How does a binder grip a surface where glutamates lie among aromatic rings and exposed strand backbone? Charged and polar groups give up water when covered and need partners in return, while the rings call for close nonpolar contact. That is the problem posed by this site on an HTH LytTR-type domain-containing protein from Lactococcus. Nothing here is measured in a lab: every structure and every ranking is a computer prediction.

The target sequence is: MDTQIKIALCHDEAVSLIRQQNLISMILRDMKIYNFSIKLFCCANTLLEAKEGFDLIFLDTTLSETHAFKLADSLVNQHNYLKIIYVSSELTLSQDSLRHHAFRFLSKPLQYDDLKEALATFLRFQSEHQISLCFEQKQIRRVWLNEIIYVEAIEKQSEFYFVDNSCFVDNKRLKYWRDYLANYPLFYSESRLHIINLKEIVCLNNETKEVEFKDFSISLSRREFTKLKKILLDQ

The starting binder, a nanobody, is: QVQLVESGGGLVQAEGSLRLSCLVSGDTSRINFMGWYRQAPGKQREFVARIYSSGSTYYADSVRGRFTISKDNSKKTLYLQMGSLQPEDTAVYYCRLHAGSSYWGQGTQVTVSS

Folding the sequences together gives this model.
């Protein structure tokens, strides 16, 4: 079914958190998005200690840009693909904000149209960069495309390998994912046996025809290896 | 020619323990990892545990804390120590070796009675 969108709001004022929650909820429902959660944090420490993975976090910078930027850096290091929207009483933040993972800046008071634009942009990014994997209609894993190192056939299914060295067996055959991921230049999808994330390649070994990733390697046919090498050299 | 032979399966009562073994024979290229998978009747093959050549291990959430994967390079043997077994662990368990390509054993049956 639909993967839930997980949002966190961090602000030291509870009234502002509730107002932001209500506005975000209203906009998402106006966009026909119903499967979401919004969790409120009055304190940066409780947000940092939360074990739940968030997709989008709103951070208030009104009291301290330095604290907000430091918090964002810590959060992004803990959460792959996390997007940060800063909320501030000022129209613009310092140029340093771009170095601290800003997805959007919103000035207070939050306006429906500005927030809707930010949320719509995030949802478009998510839909273009996230897929849902399913095993036996019981285990569902939502993943970002850049978490994928490589995919291979396993029986009549596909096994996905991720940058955190975990894996997941998806119900669909490799052909399905080959056709789907062919739309993304991030992947080499022309192999019958493998789909390879080009940005995760550490080294090509010409003697063995192996593609090396951080923690493992795979063997390709001579023809596939030559094709892959050409693609990497043309980038 | 690479061959993988599993052993150690059988019938065990719930909360019991079993140790599976997988003997690797034949010439292999550089080993990336070895692992265990399982397949219950009417279901698809599921990842259980993996051990990399570095010694790093990874487990499916359903078995974390109950199962331990290990290897003995001198005996060319992969092990899966299974504890606190439940009826839901009933499956054919397959050994896998990934060394540029994947090699599979024929499986060993584990049955956990309630």
């Amino acid at each position: 079914m639909d993967t839930q969108i997980k949002i966190a709001l961090c602000h030291d004022e509870a009234v502002s958190l509730i107002r932001q929650q209500n506005l975000i909820s209203m906009i998402l429902r106006d966009m026909k998005i119903y499967n979401f959660s919004i969790k409120l944090f009055c304190c940066a420490n409780t947000l940092l200690e939360a074990k739940e993975g968030f997709d989008l976090i709103f951070l208030d910078t009104t009291l301290s840009e330095t604290h907000a930027f430091k918090l964002a850096d810590s959060l992004v290091n803990q959460h792959n693909y996390l997007k940060i929207i800063y909320v501030s009483s000022e129209l613009t933040l310092s140029q340093d904000s771009l170095r601290h993972h800003a997805f959007r800046f919103l000035s207070k008071p939050l306006q429906y149209d500005d927030l809707k634009e930010a949320l719509a942009t995030f949802l478009r990014f998510q839909s273009e960069h996230q897929i849902s994997l399913c095993f036996e209609q019981k285990q569902i894993r939502r993943v970002w495309l850049n978490e994928i190192i490589y995919v291979e056939a396993i029986e009549k299914q596909s096994e996905f390998y991720f940058v955190d060295n975990s894996c997941f067996v998806d119900n669909k055959r490799l052909k399905y994912w080959r056709d789907y991921l062919a739309n993304y230049p991030l992947f080499y999808s022309e192999s019958r046996l493998h789909i390879i994330n080009l940005k995760e390649i550490v080294c090509l070994n010409n003697e063995t025809k192996e593609v090396e990733f951080k923690d493992f390697s795979i063997s390709l046919s001579r023809r596939e290896f030559t094709k892959l090498k050409k693609i990497l050299l043309d980038q | 020619q690479v061959q993988l032979v599993e052993s150690g399966g059988g019938l065990v009562q719930a909360e019991g323990s079993l140790r599976l073994s997988c003997l690797v024979s034949g010439d292999t290229s550089r080993i990336n990892f070895m692992g265990w998978y399982r397949q219950a009747p009417g279901k698809q093959r599921e990842f259980v545990a993996r051990i990399y050549s570095s010694g790093s291990t990874y487990y499916a959430d359903s078995v974390r804390g109950r199962f331990t994967i290990s290897k003995d390079n001198s005996k060319k043997t992969l092990y899966l120590q299974m504890g606190s077994l439940q009826p839901e662990d009933t499956a054919v368990y397959y050994c896998r070796l990934h060394a540029g390509s994947s090699y599979w054993g024929q499986g060993t049956q584990v049955t956990v009675s309630s």

Numbering runs sequentially along each chain, not by an antibody scheme. All mutations are in the binder, and each variant is built on and compared with the working design, the best so far.

## Positions 32 and 52

What do N32Q in CDR1 and Y52W in CDR2 do? The variant ranks far better and becomes the working design. Like the asparagine, Q32 touches target F216 and hydrogen bonds to the backbone of S217, but the longer amide also bonds to the S217 side chain. Y52 meets only target N165, whereas the larger W52 ring extends to D215 and F216. Binder R50 also gains a salt bridge with target E159. Added reach plausibly helps, though the credit cannot be divided.

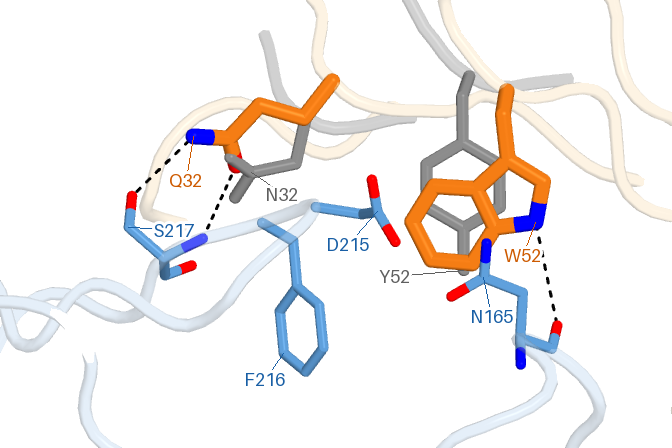
N32Q and Y52W near target N165, D215, F216 and S217, with old side chains gray, new ones orange and target residues blue. Throughout, dashed lines are the polar contacts of just the one model drawn; the discussion ignores those that don't recur across predictions.

## Positions 99 and 100

How do A99L and G100A fare in CDR3? They rank far worse. A99 has no steady contact, and L99 only grazes target C167. The backbone at position 100 leaves target S219 and pairs with C167 instead, suggesting that the loop is displaced.

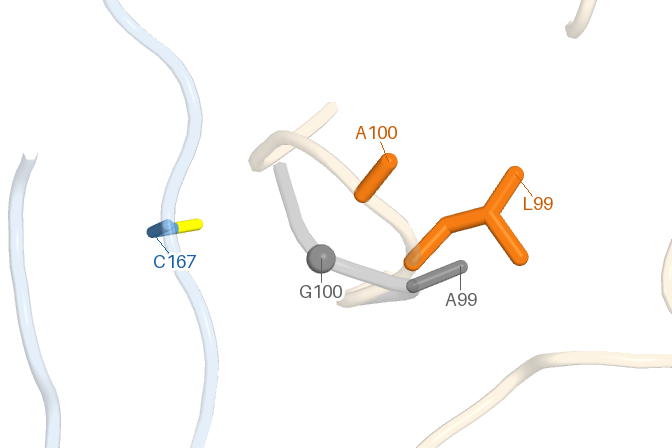
A99L and G100A near target C167, with the old binder overlaid on the new pose.

## Positions 32 and 101

What happens with Q32N and, in CDR3, S101T? The result ranks far worse. The shorter amide keeps target F216 and the S217 backbone but loses the S217 side chain. Binder H98 also loses its bond to the S217 backbone, and W52 leaves target D215. Serine and threonine at 101 both just brush target S219, so suspicion falls on Q32N.

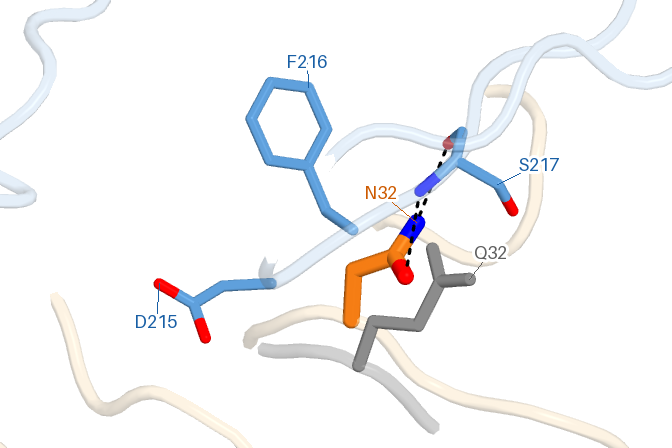
Q32N beside target D215, F216 and S217.

## Positions 32 and 53

And if Q32N comes with S53P in CDR2? This pair also ranks far worse. N32 again misses the target S217 side chain, and binder W52 loses both D215 and F216. Position 53 has no steady contact before or after, though proline could constrain the loop carrying W52. New bonds from binder H98 and S102 to target E152 evidently do not compensate.

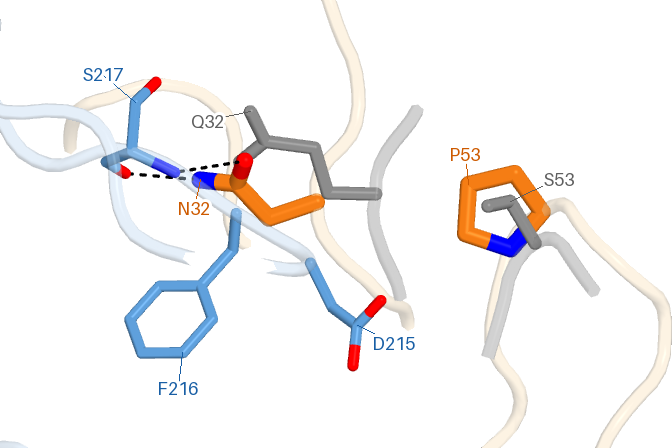
Q32N and S53P with target D215, F216 and S217.

## Positions 53 and 100

What comes of S53A with G100A? The variant ranks better, and both mutations join the working design. A100 keeps the backbone pairing with target S219 and rests its new methyl group against E210, while binder E46 gains a hydrogen bond to target Q139. A53 makes no lasting contact, so any effect it has is probably indirect. Since alanine fits at 100 here, A99L is the likelier cause of the earlier displacement.

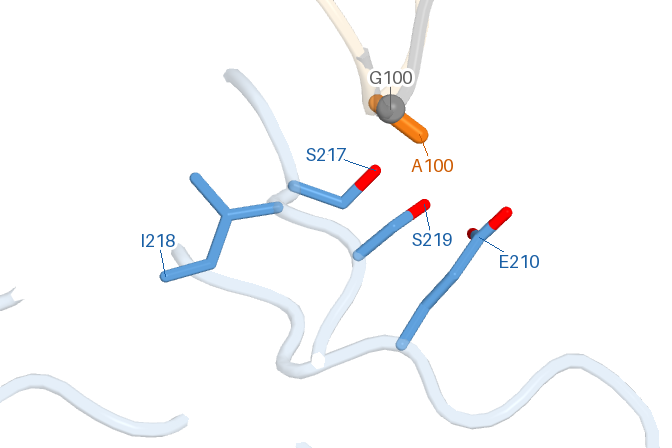
G100A beside target E210, S217, I218 and S219.

## Positions 96 and 98

How does CDR3 respond to R96N and H98S? The variant ranks far worse and has no reliable predicted placement. In the working design, R96 forms salt bridges with target E152 and E159 and hydrogen bonds to Y161, while H98 bonds to the S217 backbone. The replacements are shorter and neutral, so probably cannot supply that reach or charge.

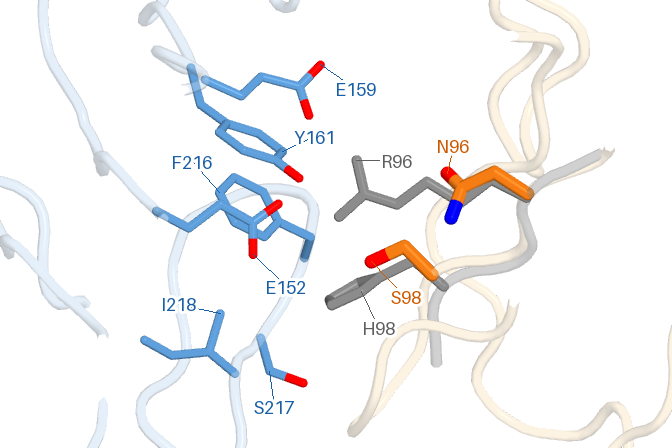
R96N and H98S overlaid on the earlier pose, with target E152, E159, Y161, F216, S217 and I218.

## Positions 58 and 100

What about Y58Q in CDR2 with A100L? These rank far worse, leaving the binder's position uncertain. Glutamine removes the ring that lies against target S166, and leucine may be too bulky where A100 meets E210 and S219. Either could be responsible.

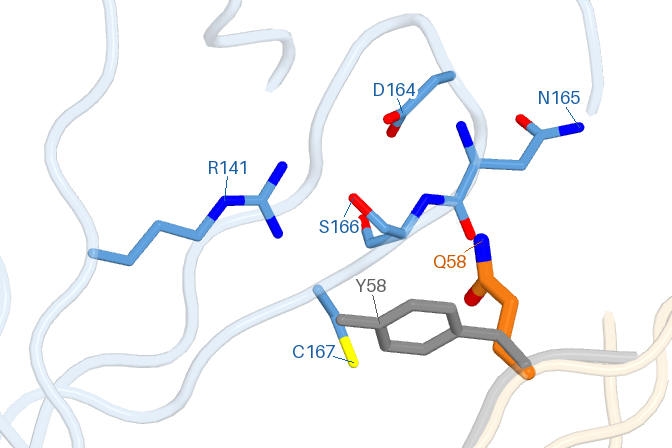
Y58Q overlaid on the earlier pose, with target R141, D164, N165, S166 and C167.

## Positions 50 and 100

What follows from R50V in CDR2 and A100W? The design ranks far worse, and the binder docks differently. R50 gives up its salt bridge with target E159 and its contact with C167, and V50 lies against L233. W100 meets target P185, L186 and K199 instead of E210 and S219. Lost charge, added bulk or both may disfavor the original fit.

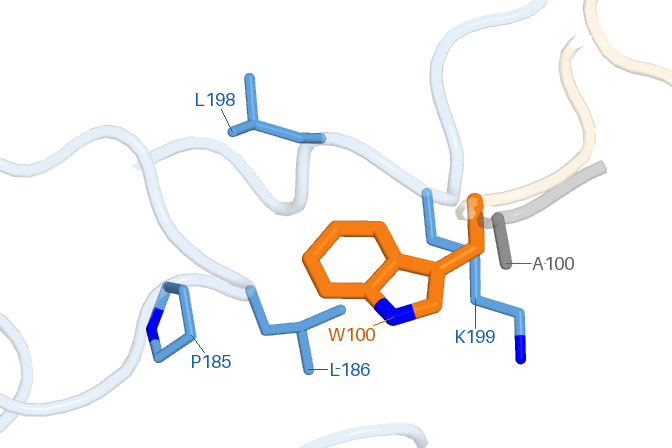
A100W near target P185, L186, L198 and K199, with the old binder overlaid on the new pose.

## Positions 30 and 58

Where does R30N in CDR1 with Y58L lead? It ranks far worse, with no dependable binding arrangement. Neutral asparagine cannot replace the salt bridge from R30 to target E210, and leucine lacks the flat face that Y58 offers target S166. The two effects cannot be separated.

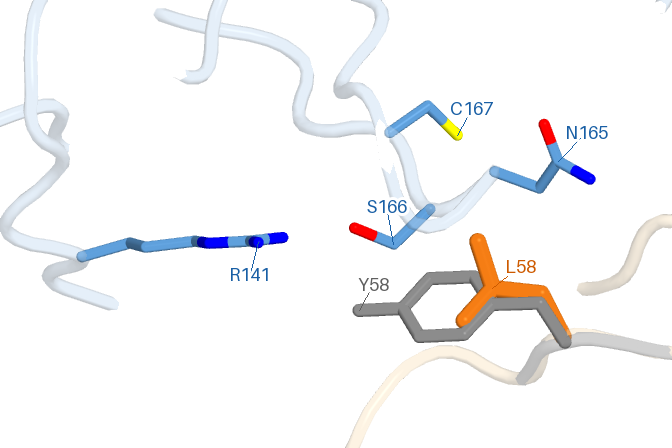
Y58L overlaid on the earlier pose, with target R141, N165, S166 and C167.

## Positions 100 and 101

What is the effect of A100G with S101T? The ranking is about the same, and the working design stays. G100 loses the contact with target E210 but keeps the backbone pairing with S219, which residue 101 still only skims. Unless the mutations offset each other, the methyl at 100 matters little and T101 is tolerated, which further implicates Q32N in the earlier pairing with S101T.

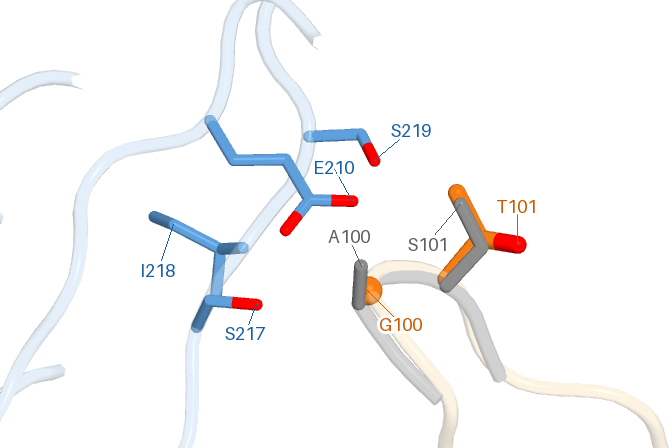
A100G and S101T beside target E210, S217, I218 and S219.

## Positions 32 and 33

How do Q32S and F33W perform in CDR1? Together they rank worse. S32 still touches target F216 but no longer hydrogen bonds to S217, probably because it is too short. W33 lies against target Y161 just as F33 does, so the larger ring finds no new partner.

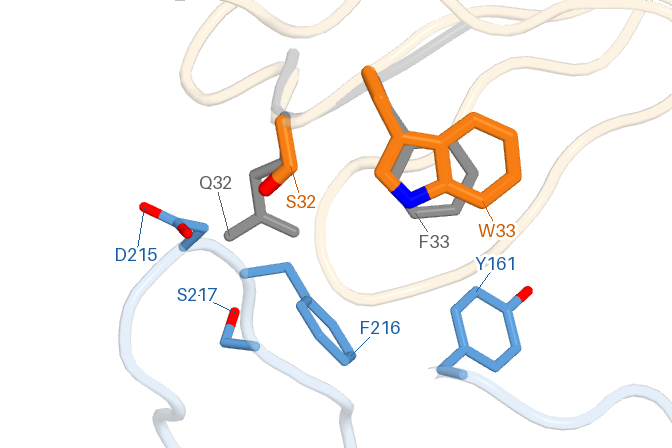
Q32S and F33W with target Y161, D215, F216 and S217.

## Positions 32 and 58

What does Q32T do alongside Y58W? The pair ranks far worse, and no placement is trustworthy. Short, branched threonine is unlikely to reach target S217 as Q32 does. Tryptophan keeps a ring at 58 but may not fit against target S166 as tyrosine does.

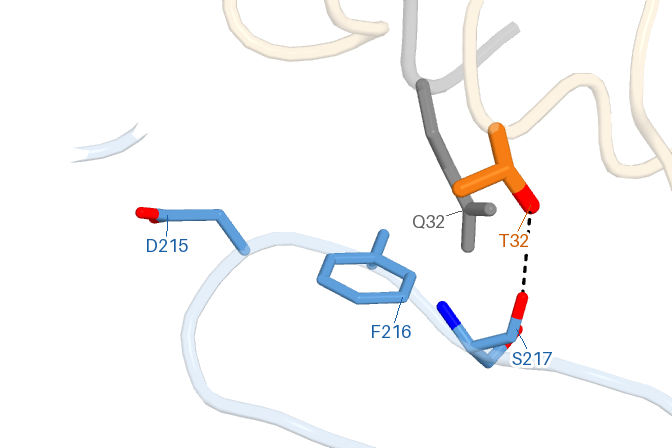
Q32T with target D215, F216 and S217.

## Positions 52 and 100

How do W52F and A100S compare? They rank worse. F52 keeps target N165 and D215 but loses F216 and, lacking the indole NH, the hydrogen bond to the N165 backbone. S100 retains the alanine's contacts and adds hydrogen bonds to target E210 and S217. The smaller ring seems the likelier cost, though extra polar bonds need not repay the water they displace.

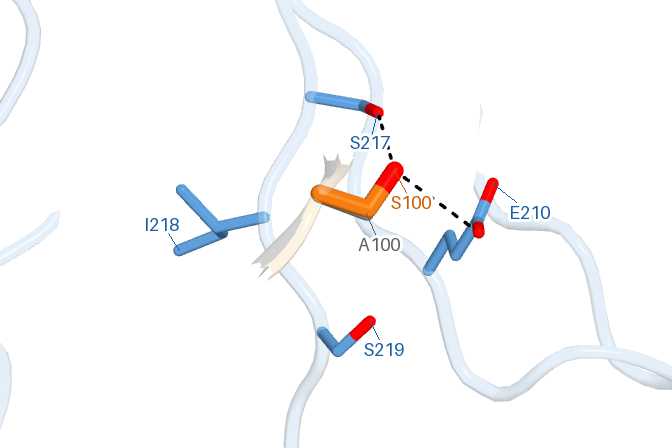
A100S beside target E210, S217, I218 and S219.

## Positions 30 and 101

What results from R30P and S101A? The variant ranks far worse and adopts another pose. P30 meets target Q139 in place of the arginine's salt bridge with E210, and residue 101 drifts from the edge of S219 to faint contact with N165 and C167. Lost charge is a plausible cause, as with R30N, but proline may also reshape CDR1.

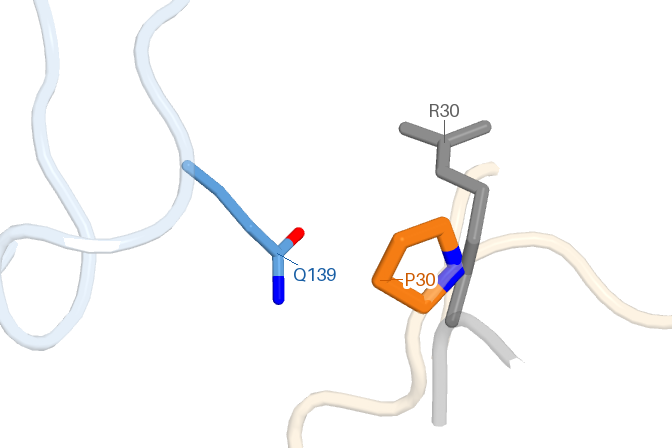
R30P near target Q139, with the old binder overlaid on the new pose.

## Positions 50 and 96

What happens with R50S and R96Y together? The design ranks worse, and the binder relocates. The arginines' salt bridges to target E152 and E159 disappear, with Y96 settling against target L98 and S50 grazing L91. The drop is milder than for other arginine replacements, but it reflects a different interface and does not show that the original site accepts these residues.

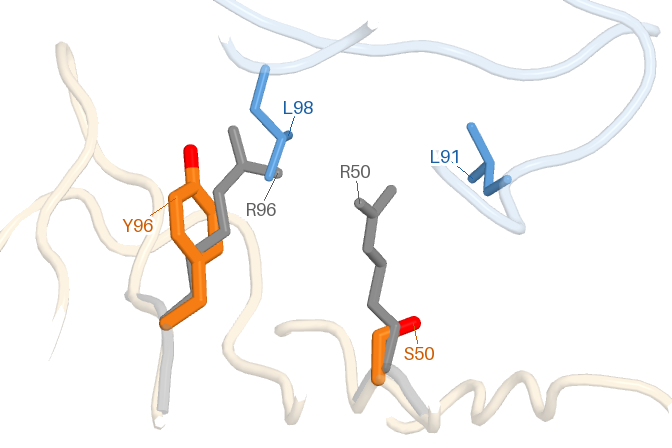
R50S and R96Y near target L91 and L98, with the old binder overlaid on the new pose.

## Positions 96 and 100

How does R96Q fare with A100I? It ranks far worse, without a convincing docked arrangement. Glutamine can hydrogen bond but lacks the charge that R96 offers target E152 and E159. Branched isoleucine may also hinder the backbone pairing with target S219.

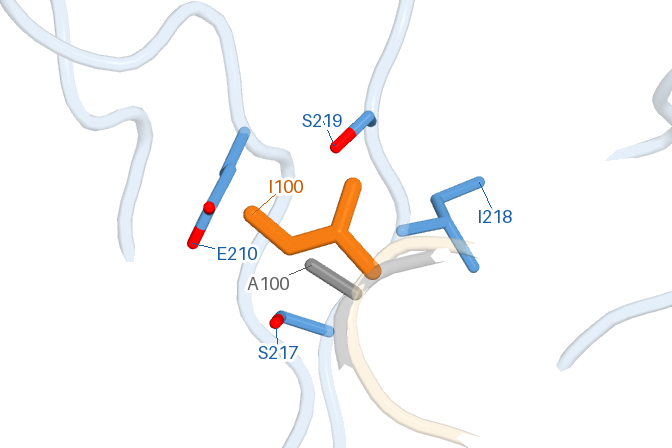
A100I overlaid on the earlier pose, with target E210, S217, I218 and S219.

## Positions 50 and 96 again

And R50H with R96G? This combination ranks far worse, and the prediction cannot place it with confidence. Histidine is shorter than arginine and mostly neutral, and glycine has no side chain, so target E152 and E159 presumably lose their positive partners.

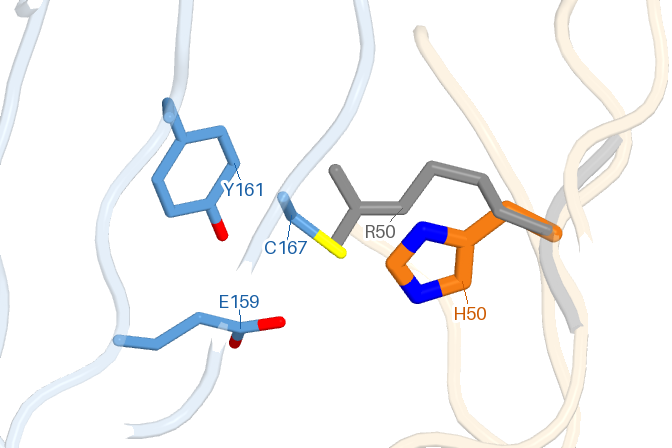
R50H overlaid on the earlier pose, with target E159, Y161 and C167.

## What this target wants

The best design carries N32Q, Y52W, S53A and G100A. It ranks far better than the start and has a confidently predicted interface.

Its sequence is: QVQLVESGGGLVQAEGSLRLSCLVSGDTSRIQFMGWYRQAPGKQREFVARIWASGSTYYADSVRGRFTISKDNSKKTLYLQMGSLQPEDTAVYYCRLHAASSYWGQGTQVTVSS

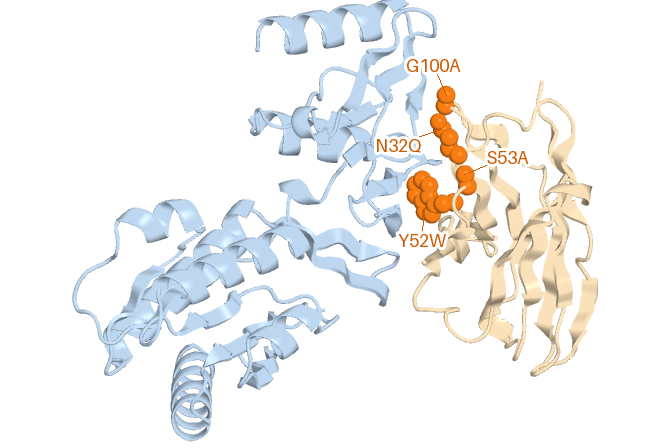
The final complex, with the target pale blue, the binder pale orange and side chains that differ from the start as orange spheres.

The predictions favor long, positive side chains facing the target's glutamates: binder R96 for E152 and E159, R50 for E159, and R30 for E210. Every variant replacing one of them ranks worse and loses the original pose, although each carries a second mutation.

They also favor glutamine at binder 32, long enough to bond with both backbone and side chain of target S217, and tryptophan at 52, spanning N165, D215 and F216. Position 100 appears to need a small residue, alanine or glycine, whose backbone pairs with target S219. F33 against target Y161, Y58 against S166 and H98 at the S217 backbone are worth keeping, on less direct evidence.

The binder framework supplies the rest and is never mutated here. Y37 and W104 cover target I154, R45 pairs with E155, F47 touches C167, and residues 43, 44 and 46 lie along F135 and E136.

The changes the predictions suggest avoiding are neutralizing the arginines, shortening residue 32, shrinking the ring at 52 and adding bulk at 99 or 100.